Our target is a type II toxin-antitoxin system RelE/ParE family toxin from Salegentibacter maritimus, possibly just one domain of it. Every structure and effect we discuss comes from a structural model: plausible predictions, but untested by experiment.

Here is the target: MSYKIIVKPLAEQDISETVKWFYSHATHLTELFLKEISKSMEILKENPEHYQKRYNSIRVCFTEKFPFGIYYTIENNIVFVHAVLHTKRDPKVGTDRA

And here is the starting design, an 83-residue minibinder: DEEEEEIEELKKEIKRLFKRFLRLLRKLEGKDDKEIDEIVKKAAVATIIILFGDDDDPSRIRRAKRILKEAIAILKKVLEKER

A model of the two together, with the target as the first chain:
Amino acid sequence: MSYKIIVKPLAEQDISETVKWFYSHATHLTELFLKEISKSMEILKENPEHYQKRYNSIRVCFTEKFPFGIYYTIENNIVFVHAVLHTKRDPKVGTDRA
Amino acid sequence: DEEEEEIEELKKEIKRLFKRFLRLLRKLEGKDDKEIDEIVKKAAVATIIILFGDDDDPSRIRRAKRILKEAIAILKKVLEKER
């Protein structure tokens, strides 16, 4: 079973800013970040309920090799990605967007 | 039916181009070229949205492909200058 993923504007901005930061400061990590995000998105398409709810209806998928969390909700077979944040960021930044 | 085959072929091509894009990014290790920051950002985001969002609009998929091709071309030029 495959879910539709919608990346919301603020989450898109999170990815953009992270890519820009890595490209400018640690270019080799840009590729790794994109691979880790892509891998996590594929998991969410197939099994978004695998990750537990952490903040009401909001779930967080932590990337395996990178300290990032993908904050998302599930509604009617659609995964809404609200934030992609470094794990040291206050979770409230992502959860307030839902 | 024929539109569905076109979309699938476009997504396959974007996957291939994305792998090439990532390889070029890895070769740029440590380089700081602010002129390409924006195109790298656009290509990365466009690709993630198209490949993993359930998008079946061919015009949006073609736009993502064009952006990715542009980013690849620019990265190749930057790498050639650094030889």

The binder lies against the target's helices, mainly through its own second helix. At one end, binder Leu25, Leu28, Ile36 and Val40 gather around target Tyr23. In the middle, binder Glu38 forms a salt bridge with target Lys20, and Val45 meets target Glu12, Ile15 and Ser16. Farther along, binder Phe52 rests against target Ser38, Met41 and Glu42. We compare each mutant with the incumbent, the best design so far.

## Mutant 1: L28Q

L28Q is expected to reduce affinity. Leu28, in the loop after the binder's first helix, leans on target Tyr23. With glutamine, the model cannot place the binder reliably, suggesting that the ring favors a nonpolar neighbor here.

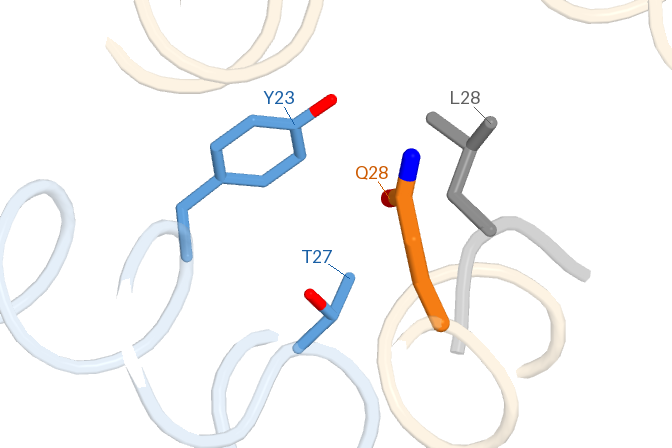
L28Q is overlaid on the earlier design's pose, with the old side chain gray, the new one orange, and target Tyr23 and Thr27 blue. The close-ups each come from a single predicted structure, whose polar contacts are dashed; some don't hold up in repeat predictions, and the text doesn't count them.

## Mutant 2: L22N and K41Q

Together, L22N and K41Q leave predicted affinity about the same. In the first helix, Asn22 keeps leucine's contact with target Glu31 but loses Leu34. In the second, Gln41 removes a positive charge near target Lys20 and hydrogen-bonds to Ser16. A loss and a gain may be cancelling, and we keep the incumbent.

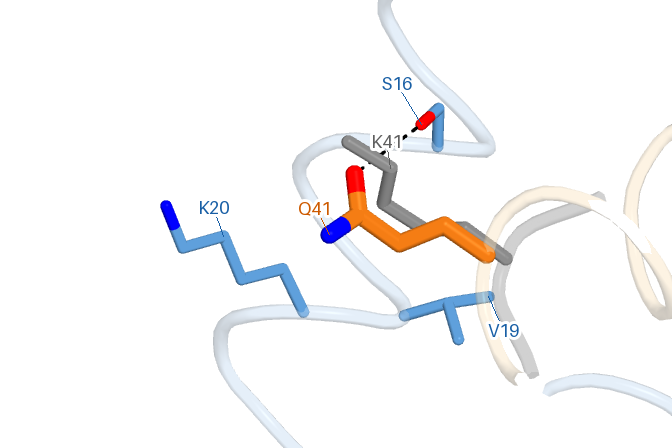
K41Q is shown with target Ser16, Val19 and Lys20.

## Mutant 3: L25I and E29D

With L25I and E29D, expected affinity is essentially unchanged. Ile25, in the first helix, gives up leucine's contact with target Tyr23, while Asp29 in the loop turns a glancing contact with target His28 into a hydrogen bond. This looks like an even trade, and neither change is kept.

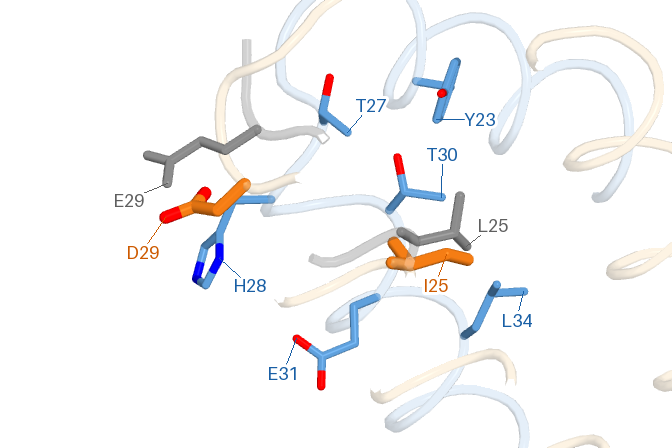
L25I and E29D appear with target residues including Tyr23, Thr27, His28 and Glu31.

## Mutant 4: D37A and D54S

D37A and D54S are expected to enhance affinity greatly. In the second helix, Asp37 lay against target Lys20, whereas Ala37 settles against Tyr23. In the following loop, Ser54 keeps aspartate's contact with target Lys4 and adds a backbone-to-backbone hydrogen bond with Ile5, on a strand. Shedding these charges may let the binder sit closer, though we cannot divide the credit. This is our new incumbent.

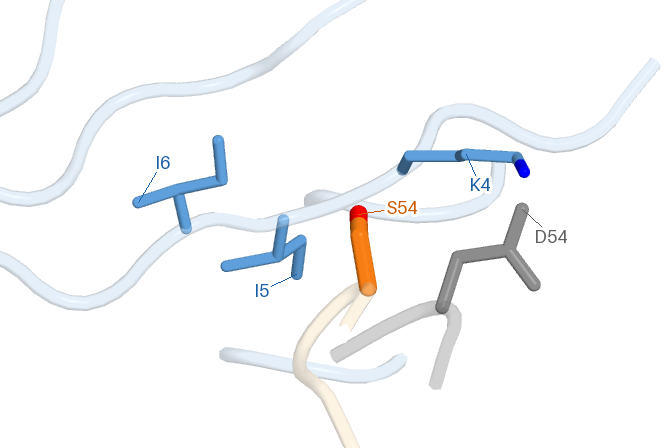
D54S is shown beside target Lys4, Ile5 and Ile6.

## Mutant 5: F18Q

We expect F18Q to reduce affinity. Phe18, in the first helix, only grazes target Leu34 and Ser38, and glutamine grazes just Ser38. Such light contacts explain little; perhaps the ring supports the binder's own fold.

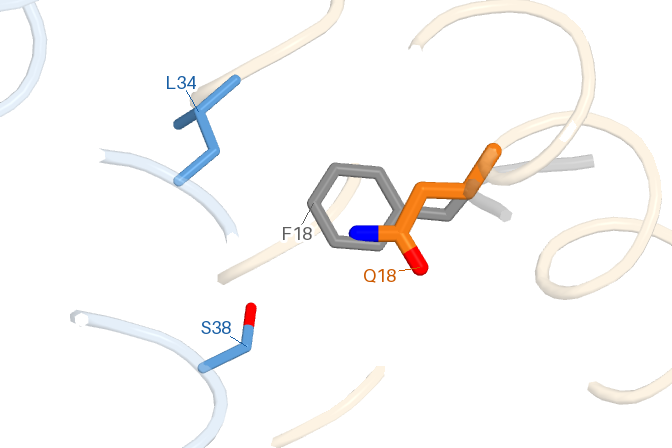
F18Q appears near target Leu34 and Ser38.

## Mutant 6: L28V and F52E

Combining L28V with F52E is expected to reduce affinity sharply. Leu28 reaches target Tyr23 and Thr27 in the incumbent, but the shorter valine only brushes Tyr23. At the end of the second helix, Glu52 loses target Ser38 and brings a negative charge close to Glu42. Lost packing and repulsion could both contribute.

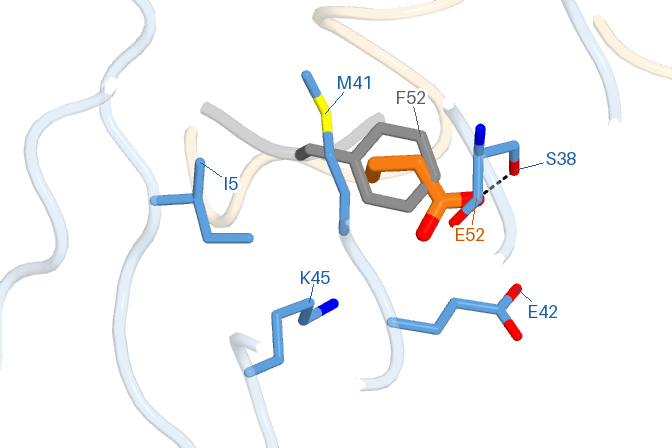
F52E is shown with target residues including Ser38, Met41 and Glu42.

## Mutant 7: K41E and A44L

A large reduction in affinity is expected from K41E and A44L. In the second helix, Lys41 lay against target Ser16 and Lys20, and Ala44 against Val19 and Leu34. The mutant has no dependable binding pose. Glutamate might seem a good partner for Lys20, but leucine may be too bulky for alanine's space; either change could be responsible.

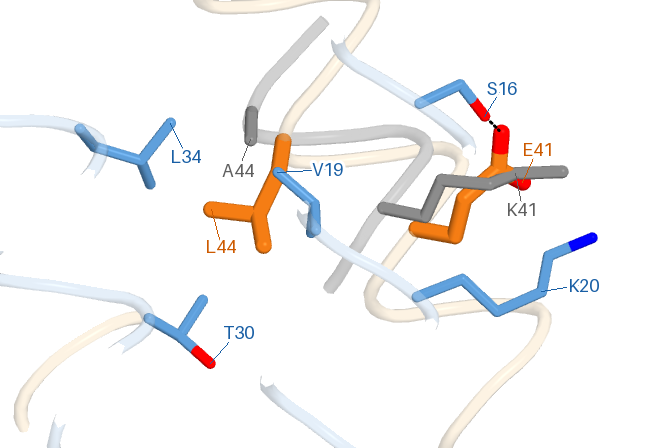
K41E and A44L appear with target Ser16, Val19, Lys20, Thr30 and Leu34.

## Mutant 8: V40I and F52I

V40I plus F52I is expected to reduce affinity. In the second helix, Ile40 touches target Tyr23 just as valine did. Ile52 keeps target Ser38 and Met41, loses Glu42, and gains Ile5 and a backbone hydrogen bond to Lys45. Meanwhile, binder Glu38 loses its salt bridge, which may offset those gains.

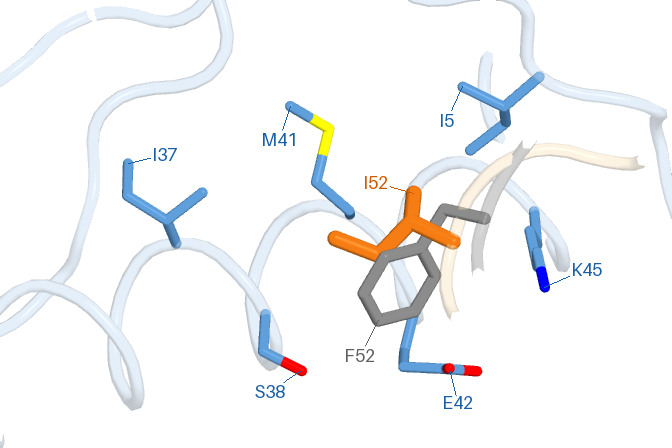
F52I is shown with target residues including Ile5, Ser38, Met41 and Lys45.

## Mutant 9: K31M and F52I

For K31M with F52I, the expectation is reduced affinity. Met31, in the binder's first loop, skims target Tyr23 much as lysine did. Ile52 again loses target Glu42, this time reaching Val7, and binder Leu28 slips off Tyr23 and Thr27. A branched side chain may be a poor substitute for the flat ring, though F52I is never tested alone.

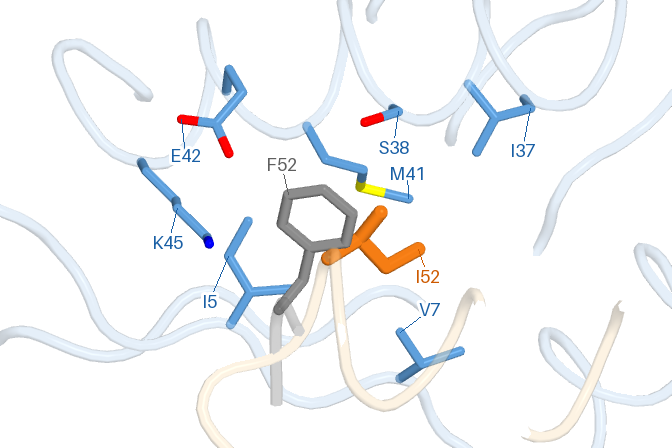
F52I appears with target residues including Val7, Ser38, Met41 and Lys45.

## Mutant 10: S54I

On its own, S54I is expected to reduce affinity. Isoleucine preserves this loop's contact with target Lys4 and its backbone bond to Ile5, and even adds Ile6. The local contacts don't explain the result, but elsewhere binder Leu28 leaves target Thr27, and binder Arg26 approaches the like charge of target Lys35.

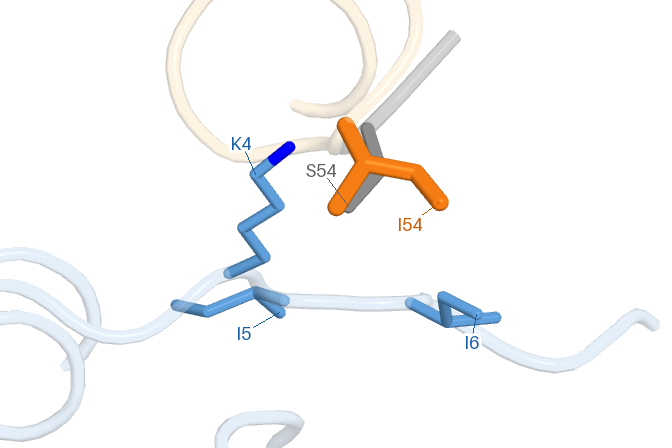
S54I is shown beside target Lys4, Ile5 and Ile6.

## Mutant 11: L25D and E38Q

L25D and E38Q should greatly reduce affinity, the model predicts. Leu25 lay against target Glu31, where aspartate would risk repulsion, and neutral Gln38 cannot form glutamate's salt bridge with target Lys20. Both explanations remain inferences, since the mutant's placement is uncertain.

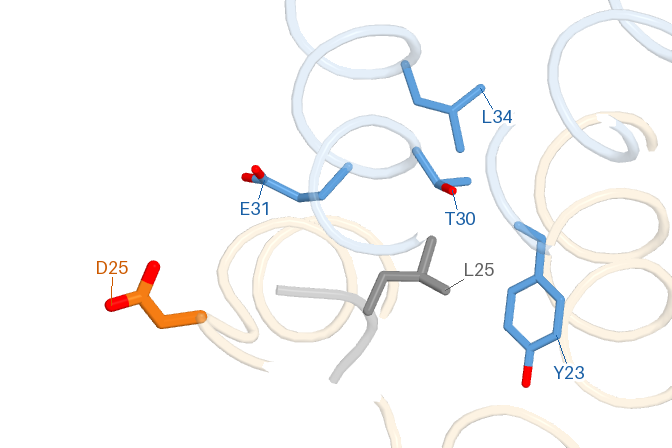
L25D is overlaid on the earlier design's pose, near target Tyr23, Thr30, Glu31 and Leu34.

## Mutant 12: K31M and A37W

Pair K31M with A37W, and expected affinity falls steeply. Met31 gains a backbone hydrogen bond to target Tyr23, and Trp37 spreads beyond alanine's Tyr23 contact to Val19 and Lys20. Yet binder Ile36 and Val40 lose Tyr23, and the Glu38 salt bridge breaks. The large ring may be wedging the helices apart.

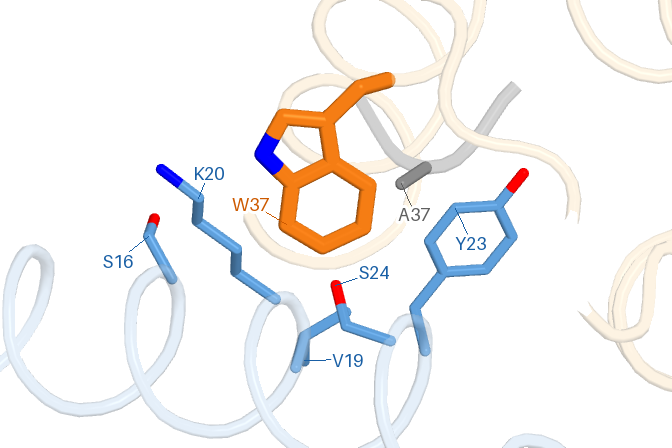
A37W appears with target residues including Val19, Lys20 and Tyr23.

## Mutant 13: L28H and V40Q

L28H with V40Q is expected to reduce affinity substantially. Both original side chains offer nonpolar surface to target Tyr23, and both replacements are more polar. The model finds no trustworthy pose, consistent with this ring needing a hydrophobic surround.

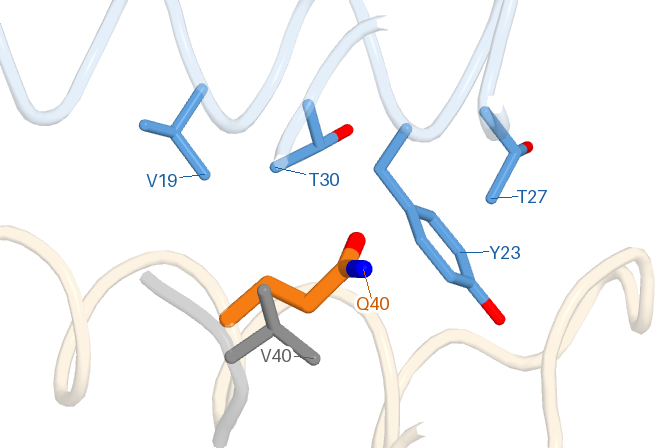
V40Q is shown with target Val19, Tyr23, Thr27 and Thr30.

## Mutant 14: V45H and F52M

Reduced affinity is expected from V45H and F52M. Midway along the second helix, His45 hydrogen-bonds to target Glu12 but gives up valine's contact with Ile15. Flexible Met52 trades target Glu42 for Ile37. The new bond may not repay the disturbed packing.

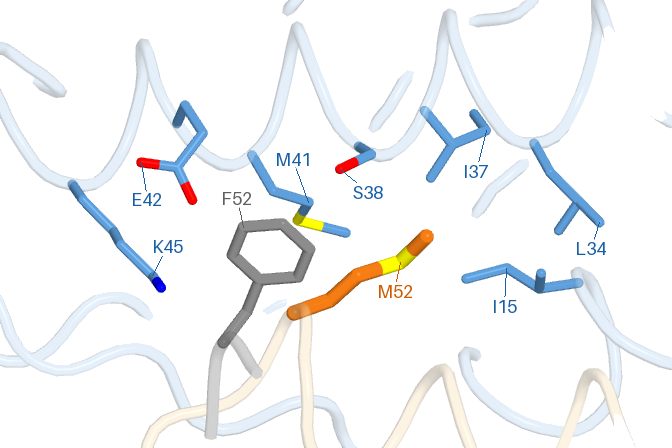
F52M appears with target residues including Ile37, Ser38, Met41 and Glu42.

## Mutant 15: K31D

K31D is expected to enhance affinity. Lysine hardly reached target Tyr23 and Thr27 from the loop. Aspartate sits against Tyr23, hydrogen-bonds to it, and makes a backbone hydrogen bond to Thr27, while binder Leu25 gains target Tyr23 and Thr30. A short hydrogen-bond acceptor seems to anchor this loop, and the mutant becomes the incumbent.

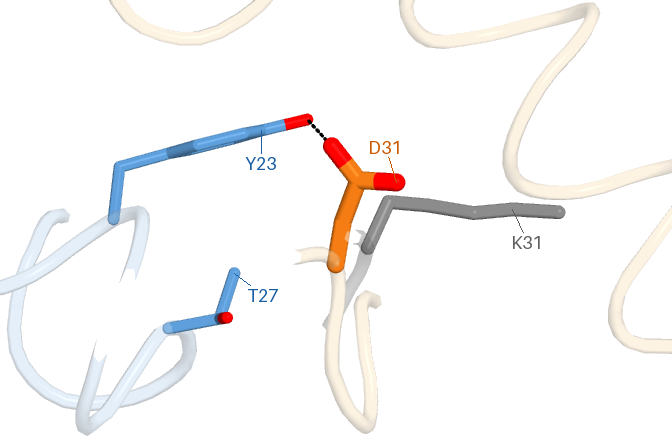
K31D is shown with target Tyr23 and Thr27.

## Mutant 16: K41A and E80K

We expect K41A and E80K to enhance affinity. Ala41 keeps lysine's contacts with target Ser16 and Lys20 and adds Val19, as binder Ala37 gains Lys20. A small, neutral side chain may let the helix nestle closer. Lys80, in the third helix, makes no steady target contact, nor did glutamate, but an indirect contribution is possible. Both changes are kept.

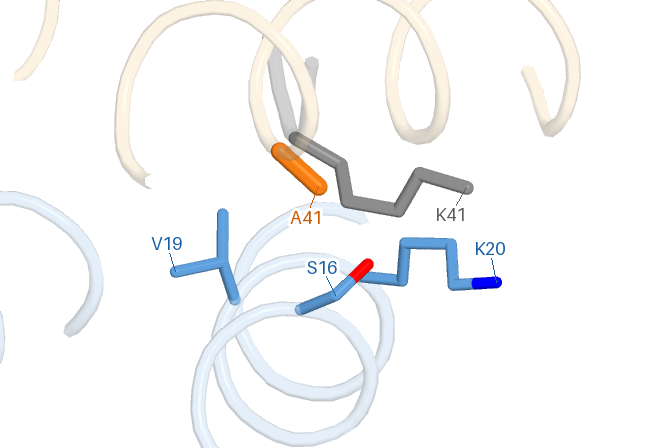
K41A appears with target Ser16, Val19 and Lys20.

## What this target wants

The best design carries K31D, D37A, K41A, D54S and E80K. It has a confidently modelled interface and is expected to have far greater affinity than the start.

Its sequence is: DEEEEEIEELKKEIKRLFKRFLRLLRKLEGDDDKEIAEIVAKAAVATIIILFGSDDDPSRIRRAKRILKEAIAILKKVLKKER

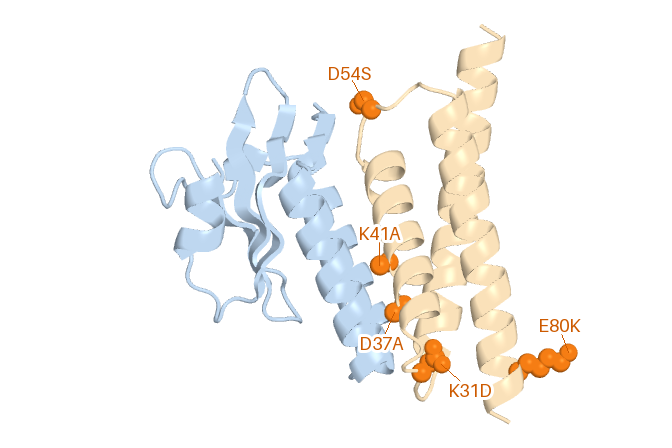
The final complex has the target in pale blue, the binder in pale orange, and side chains that differ from the start as orange spheres.

The predictions favor surrounding target Tyr23 with nonpolar binder side chains, including Leu28, Ile36 and Val40, with Asp31 supplying a hydrogen bond. Along the second helix, they favor alanines at 37, 41 and 44, Glu38 paired with target Lys20, Val45 against target Ile15, and Phe52 over target Met41. Beside the target's strand, they favor a small serine at binder position 54, although its backbone hydrogen bond is not evident in the final model.

They argue against polar replacements at binder positions 18, 28 and 40, bulk at 37 and 44, and acids at 25 or 52, which face target glutamates. Many of these lessons rest on paired changes, so they are tentative for any single position.